User: The target is L-2,4-diaminobutyric acid acetyltransferase from Actinomycetes.

Target sequence: MNDPRTPLATLRTPRPADAPAVWRLVRDSDILDTNSLYYYHLWFRDFAATSVVAETDDGQVIGFVTAYIRPSRPDTLMAWQSAVDPAHRAPGLATRMMHELADRAAGLGATCVETTVNPGNRAVALMLRRFAHERGLDVHTEVLFTAEDFAGDEGHEAHPPEVLYRMTPAVPAPVPAASDSASASASDSASAPAPAVAAHAR

Starting nanobody binder, numbered sequentially: EVQLVESGGGVVQPGRSLRLSCAASGFTLSNYEMHWVRQAPGKGLEWIGNIDVEGFTKYNPSLKSLVTISRDDSTNTLYLQMNSLRAEDTAIYYCARYDRRARRLVYWGKGTLVTVSS

Predicted starting complex, target first:
């Protein structure tokens, strides 16, 4: 159902015809990994239901998230790649897209959301923390792939590491193995609101 | 082999500050989410806070203004700075590594005892 307010962009499920527009957004980025146009055609055939595009009133695609439910861990939506057109940035658009996908994923039984971020992308990191807070999710991070894992892909300069952000429902406080009477209260500090903008998400 | 070794504990007077260290071996500390947890005598475990891969920290709200977690990647060492120590801060202090597959703290050090006493 569309939001009755007059937003700068409408969120919808991708259609096959969106592949060239999304491909151009990625190609024109300086920092996203490039994929063939075929990748987006196939993605929007097979994974449209778990993906989203943002479209202006005049039909221009200005944002997207390609995502899928992990086959090996079906409680988890993986948001693979995303971007917002810098010329059409709208406050909170990336967060809106993430909430849309989380709602769809919950309807499919997936309550955990994952994505990867290159180190130093502070704006995306803060946006994800705000998103997680708004959904009552805990944020956990780990380097999933090191720069060395990409050796040989781009010639002499290493691809940056990929930091996994796993946003998962809160779990009981941590307990060490073999503790008989231990009860720990692990609680999050309140965090600053996430920035409204995701400039170059990966 | 993953190992965590805490140090820097001891007897300290109320109102003073103390910095604990956690030396990590067998893994690169900055690739993981790292935590500090304490256990006062006769009490359960109390979470102090964590530091994530990108250096963001979270703290137990009851301790937030009194503690700071940091790390030094060149020495593979995690730190806990504690200020304005009180008798109720007497505890064994542990560092621990979060395990994404188990979704809990799995690797723990043996702890270092801090006693706050006049």
């Amino acid at each position: 159902m569309n939001d009755p307010r007059t937003p700068l962009a409408t969120l919808r499920t991708p259609r096959p015809a969106d592949a060239p527009a999304v491909w151009r957004l990625v190609r024109d980025s300086d920092i996203l990994d490039t994929n063939s146009l075929y990748y987006y055609h196939l993605w929007f055939r097979d994974f449209a239901a778990t993906s989203v595009v943002a479209e202006t009133d005049d039909g221009q695609v200005i944002g997207f998230v390609t995502a899928y439910i992990r086959p090996s861990r079906p409680d988890t939506l993986m948001a693979w790649q995303s971007a917002v057109d810098p010329a059409h940035r709208a406050p909170g658009l990336a967060t809106r897209m993430m909430h849309e996908l989380a709602d769809r994923a919950a309807g499919l039984g997936a309550t955990c959301v994952e994505t990867t971020v290159n180190p130093g992308n502070r704006a995306v990191a803060l946006m994800l923390r705000r998103f997680a807070h708004e959904r009552g999710l805990d944020v956990h991070t780990e380097v999933l792939f090191t720069a060395e894992d990409f050796a040989g892909d781009e010639g002499h300069e290493a691809h940056p590491p990929e930091v996994l952000y796993r946003m998962t429902p809160a779990v009981p406080a941590p307990v060490p193995a073999a503790s008989d009477s231990a009860s720990a209260s692990a609680s999050d500090s309140a965090s600053a609101p996430a920035p409204a903008v995701a400039a170059h998400a990966r | 082999e993953v190992q965590l070794v805490e140090s820097g504990g001891g007897v300290v007077q109320p109102g003073r500050s103390l910095r604990l260290s956690c030396a990590a071996s067998g893994f690169t500390l900055s690739n993981y989410e790292m935590h500090w947890v304490r256990q006062a005598p006769g009490k359960g475990l109390e979470w102090i806070g964590n530091i994530d891969v990108e250096g963001f920290t979270k703290y137990n709200p009851s301790l937030k203004s009194l503690v700071t977690i940091s790390r030094d990647d060149s020495t593979n060492t995690l730190y806990l700075q504690m200020n304005s120590l009180r008798a109720e801060d007497t505890a064994i202090y542990y560092c621990a590594r979060y395990d994404r597959r188990a979704r809990r703290l799995v690797y723990w050090g043996k702890g270092t005892l801090v006693t706050v006493s006049s």

All structures and outcomes here are computed, not measured in an assay. What do Y32E and F56R do to the predicted strength of the complex?

Reply: They are predicted to weaken it greatly, so the start remains the working design. Binder Y32 lies against target E142, and binder F56 against target R122, L126 and R129. The mutant cannot be placed reliably, perhaps because each substitution trades a ring for a charge that repels its neighbours.

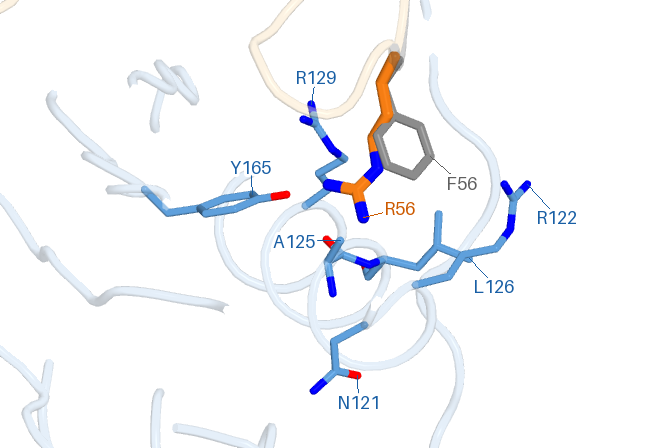
F56R overlaid on the earlier pose near target R122, L126 and R129, with the old side chain gray, the new one orange and target residues blue. Each close-up shows one of several predicted models, with close polar atoms joined by dashes; the text follows the consensus of the predictions, so the two can differ.

User: Does the Y32N, Y59T mutant show enhanced predicted affinity?

Reply: No, predicted affinity falls sharply, and no dependable binding mode emerges. Binder Y59 has no consistent target contact, so losing the Y32 ring beside target E142 is the likelier cause, though neither substitution is isolated.

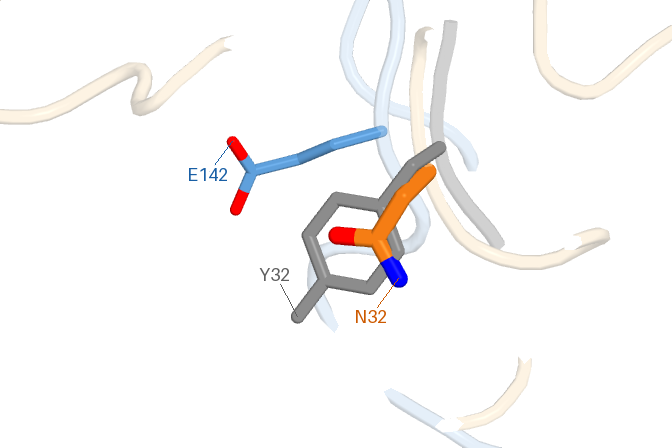
Y32N beside target E142.

User: Do R100L and R104G strengthen modelled binding?

Reply: Yes, modelled binding is much stronger, and both enter the working design. Binder R100 forms a salt bridge with target E142, whereas L100, in a shifted pose, nestles against target H140, E142, L164 and R166. Binder position 104 goes from no lasting contact to grazing target A199. Leucine plausibly suits this partly nonpolar patch, but the credit belongs to the pair.

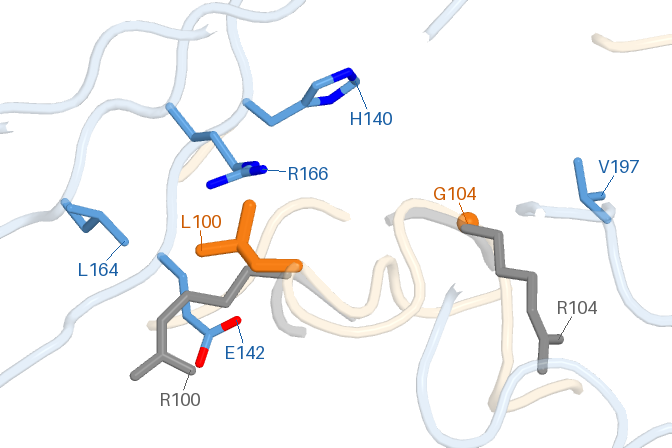
R100L and R104G near target H140, E142, L164 and R166, with the old binder overlaid on the new pose.

User: Should I expect K58Y and Y98K to leave binding intact, or change it?

Reply: Expect a change for the worse. Binder K58 only brushes target D138, while Y58 hydrogen-bonds to target R129. However, binder K98 touches target H140 without the hydrogen bond Y98 makes, and binder F56 slips off target L126. These losses seem to outweigh the gains, which include new backbone hydrogen bonds from binder L100.

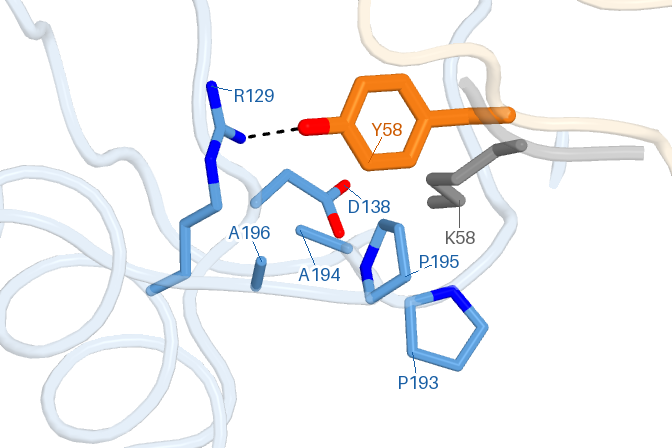
K58Y near target R129 and D138.

User: What do Y32I and D99G do to the complex?

Reply: They weaken it in the model. Binder I32 rests against target E142 as Y32 does, and binder position 99 has no regular partner before or after. The binder shifts and picks up target A173, P174 and P176, so the contacts do not explain the decline.

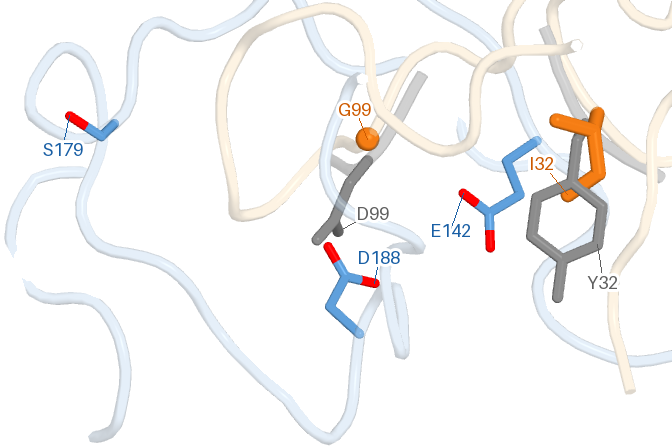
Y32I and D99G with target E142.

User: Is the G55E, R103S mutant predicted to have enhanced affinity over the working design?

Reply: Yes, predicted affinity is enhanced, and both substitutions carry forward. Binder R103 sits near the positive target residues R73 and R166, so a neutral serine, which just skims R73, probably relieves repulsion. Neither G55 nor E55 in the binder holds a target contact, but neighbouring E54 gains a backbone hydrogen bond to target R122 as the pose adjusts. Either substitution could contribute.

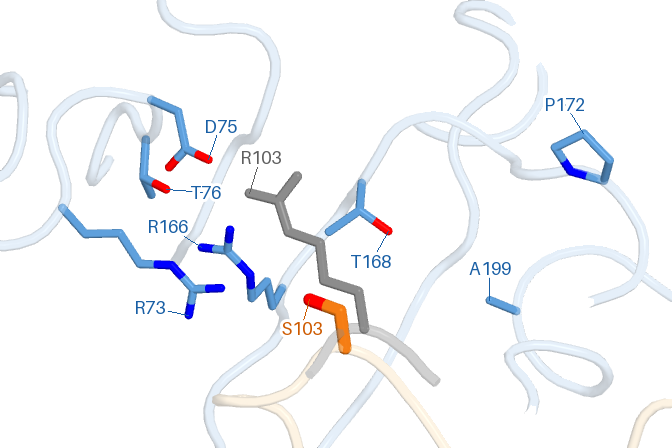
R103S near target R73, D75 and R166.

User: Do N31R and Y98V strengthen computed binding?

Reply: No, computed binding gets weaker. Binder R31 keeps N31's backbone pairing with target V143 and also reaches T146. Binder V98 gives up target H140 for P174, while binder F56 loses target A125 and binder L100 loses target R166. Valine may be too short to stand in for tyrosine.

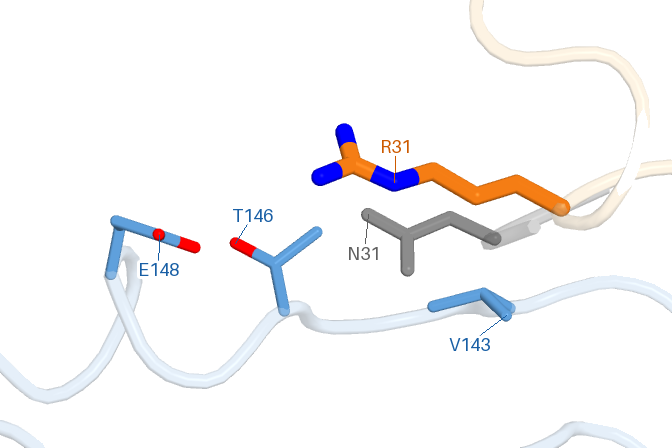
N31R near target V143 and T146.

User: Should I expect N31E and V53L to change binding?

Reply: Yes, expect it to be much worse, with no trustworthy pose. Binder N31 and V53 hydrogen-bond through the backbone to target V143 and T141 respectively, and V53 fits against target T141, E142 and V163. Leucine may crowd that strand, or glutamate may add unwelcome charge.

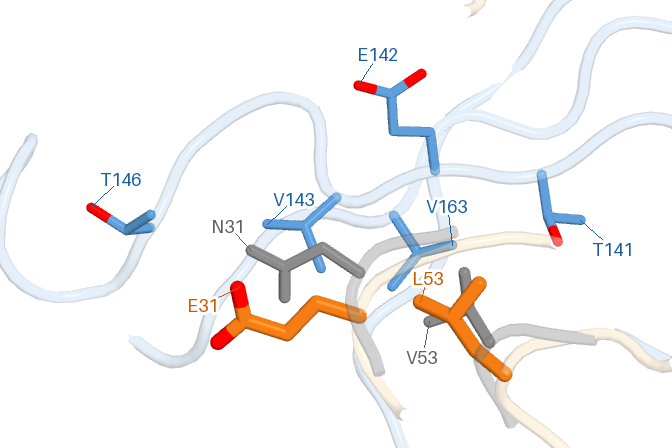
V53L and N31E near target T141, E142, V143 and V163.

User: What do G104Y and L105T do to the modelled strength of the complex?

Reply: They lower it in the model. Binder Y104, like G104, finds no stable partner, and binder position 105 swaps faint contact with target A194 and P195 for faint contact with P174 to P176. Binder L100 even gains contacts, leaving the loss unexplained.

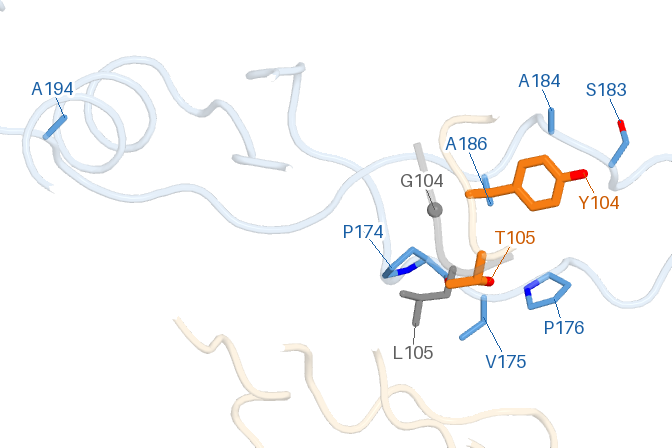
L105T and G104Y near target P174, V175, P176 and A194.

User: Does the Y98F, S103G mutant show enhanced computed affinity?

Reply: No, computed affinity is comparable, and the working design stays. Binder F98 loses the hydrogen bond to target H140 but still leans on it, and binder G103 drops a light touch on target R73. The ring appears to matter more than its hydroxyl, although new contacts from binder L100 to target T141 and E142 may compensate.

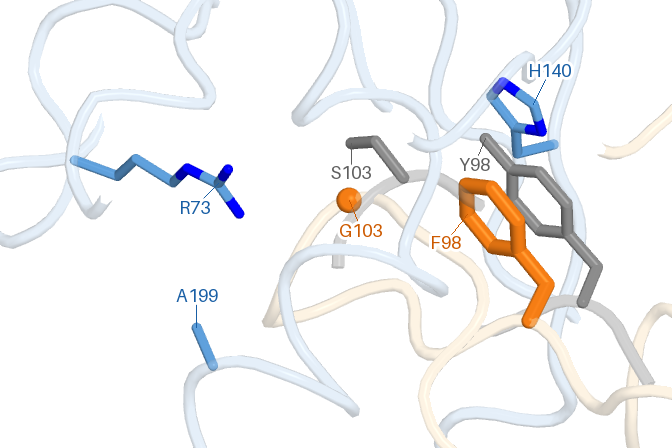
Y98F and S103G with target H140 and R73.

User: Do Y98V and L105I strengthen predicted binding?

Reply: No, predicted binding gets far weaker, and the model finds no convincing placement. The binder loses the Y98 ring that meets target H140, while its L105 only grazes target A194 and P195 to begin with. The ring is the obvious suspect, but isoleucine may add to the damage.

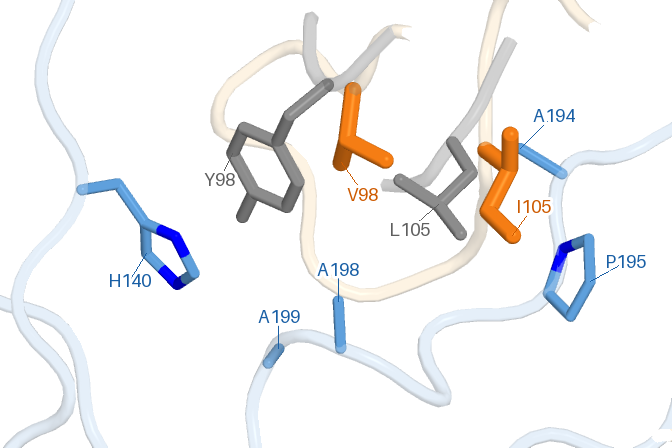
Y98V and L105I overlaid on the earlier pose near target H140, A194 and P195.

User: Should I expect V53R and Y98S to leave binding intact?

Reply: No, expect a large loss, with the binder's position uncertain. Arginine may be too bulky for binder V53's place against target T141, E142 and V163, and serine probably cannot cover target H140 as binder Y98 does.

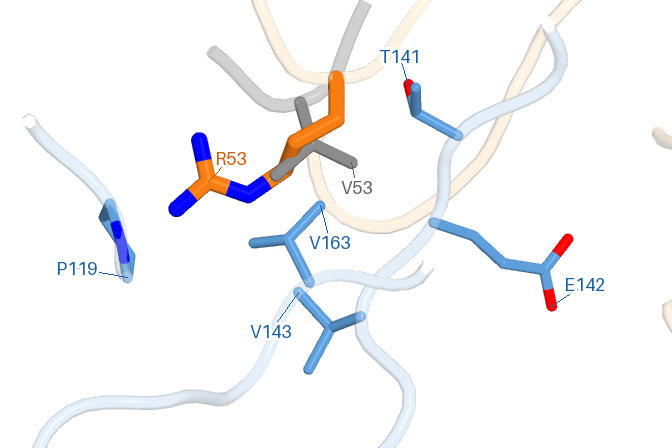
V53R near target T141, E142 and V163.

User: What do N31I and Y98T do to the complex?

Reply: They are predicted to weaken it severely. Binder I31 preserves the backbone pairing and contact with target V143, but binder T98 loses target H140 and scarcely reaches E142. Binder E54 also loses its hydrogen bond to target R122. This points more to position 98, without isolating it.

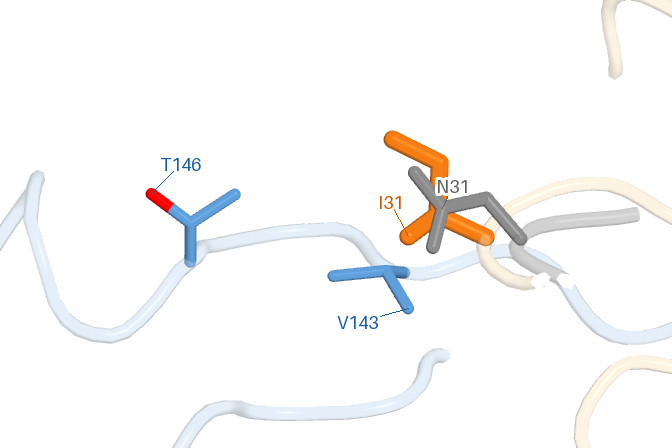
N31I near target V143 and T146.

User: Does the E33Q, Y98S mutant show enhanced modelled affinity?

Reply: No, modelled affinity is greatly diminished. Binder Q33 still touches target H140 and bonds to the T141 backbone, but lacks E33's hydrogen bond to H140. Binder S98 leaves that histidine altogether, and binder E54's bond to target R122 goes too. Loosening both holds on H140 is a plausible cause.

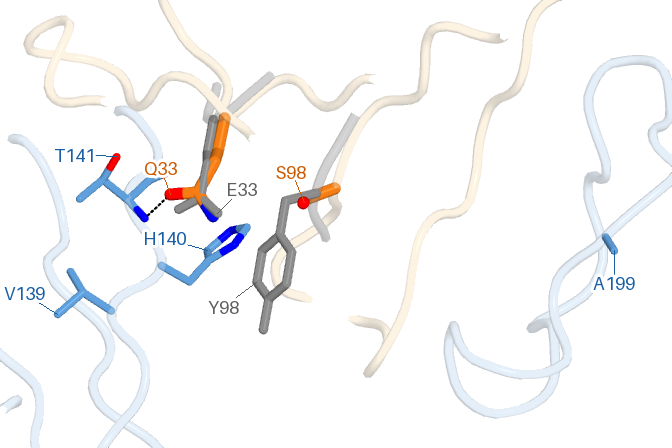
E33Q and Y98S near target H140 and T141.

User: Are Y98V and L105T expected to strengthen binding?

Reply: No, binding is expected to weaken. Binder V98 loses target H140 and merely brushes E142, and binder T105 loses leucine's slight contacts. The shifted binder gains contacts through L100 but loses others with target R122, A125 and R166, suggesting that the ring also helps seat it.

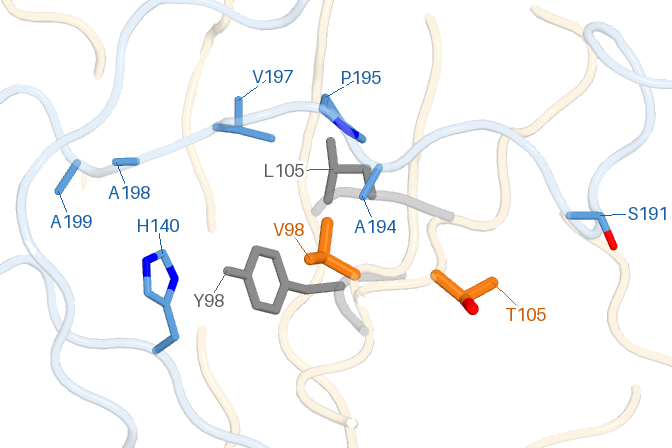
Y98V and L105T with target H140, A194 and P195.

User: Should I expect Y98V and S103G to preserve binding, or change it?

Reply: Expect it to worsen. Binder G103 skims target R73 as serine does, but binder V98 loses target H140, and contacts with target A125 and R166 disappear despite gains elsewhere. Since S103G with Y98F holds level, the difference lies at binder position 98, most likely in the missing ring.

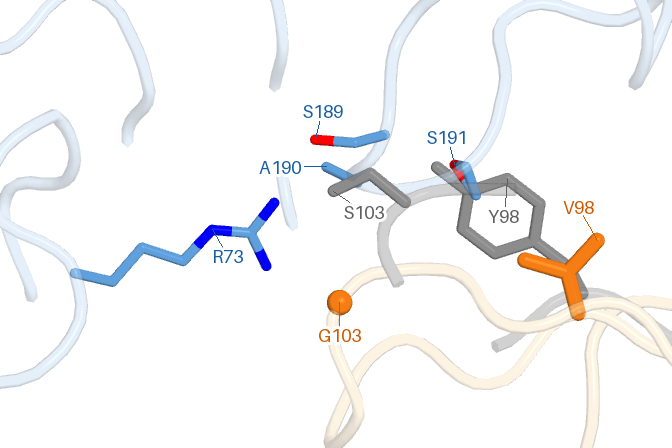
Y98V and S103G with target R73, the old binder overlaid on the new pose.

User: What do V53S and E54A do to the predicted strength of the complex?

Reply: They are predicted to reduce it. Binder S53 adds hydrogen bonds to target T141 and E142 but gives up valine's snug fit against T141 and V163. Binder A54 still touches target Y165, yet loses E54's hydrogen bonds to target G120, R122 and Y165. The new bonds apparently cannot repay the combined losses.

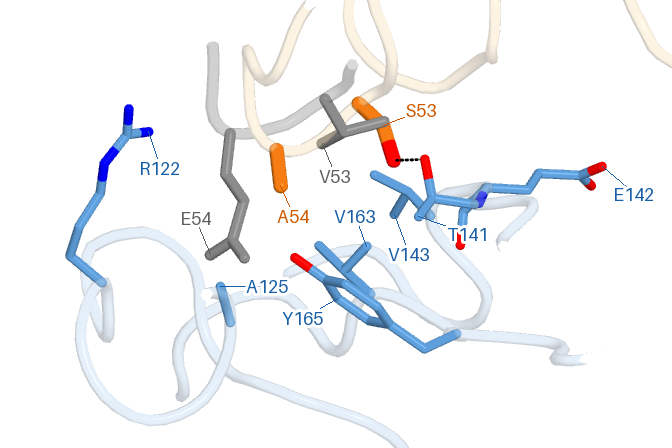
V53S and E54A near target R122, T141, E142, V163 and Y165.

User: Which design ranks best, and what does this target want from a binder?

Reply: The best carries G55E, R100L, R103S and R104G: EVQLVESGGGVVQPGRSLRLSCAASGFTLSNYEMHWVRQAPGKGLEWIGNIDVEEFTKYNPSLKSLVTISRDDSTNTLYLQMNSLRAEDTAIYYCARYDLRASGLVYWGKGTLVTVSS

It is predicted to bind far better than the start, with moderate confidence in the modelled interface.

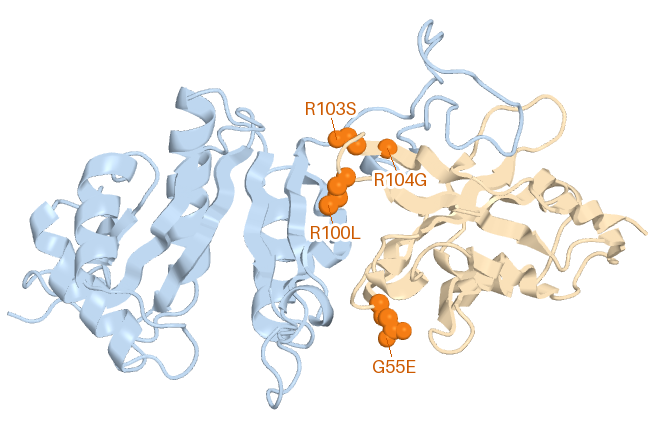
The whole final complex, with the target pale blue, the binder pale orange and side chains that differ from the start as orange spheres.

The predictions favor a binder that grips the target strand from H140 to V143. On the binder, that means an aromatic ring at 98 and a hydrogen-bonding glutamate at 33 for target H140, tyrosine at 32 for target E142, and a compact nonpolar valine at 53 for target T141 and V163. Binder N31 pairs with target V143 through the backbone.

Around that strand, they favor binder L100 against target L164 and R166, binder E54 bonding to target G120 and Y165, binder D52 pairing with target R129, and the binder's F56 ring along the target helix from R122 to R129. Small neutral residues appear to suit binder positions 103 and 104.

They disfavor losing the binder's rings at 32, 56 or 98, enlarging position 53 or making it polar, and placing positive charge beside the target's arginines. Because the substitutions come in pairs, most of these preferences are inferences, with the ring at 98 the best supported.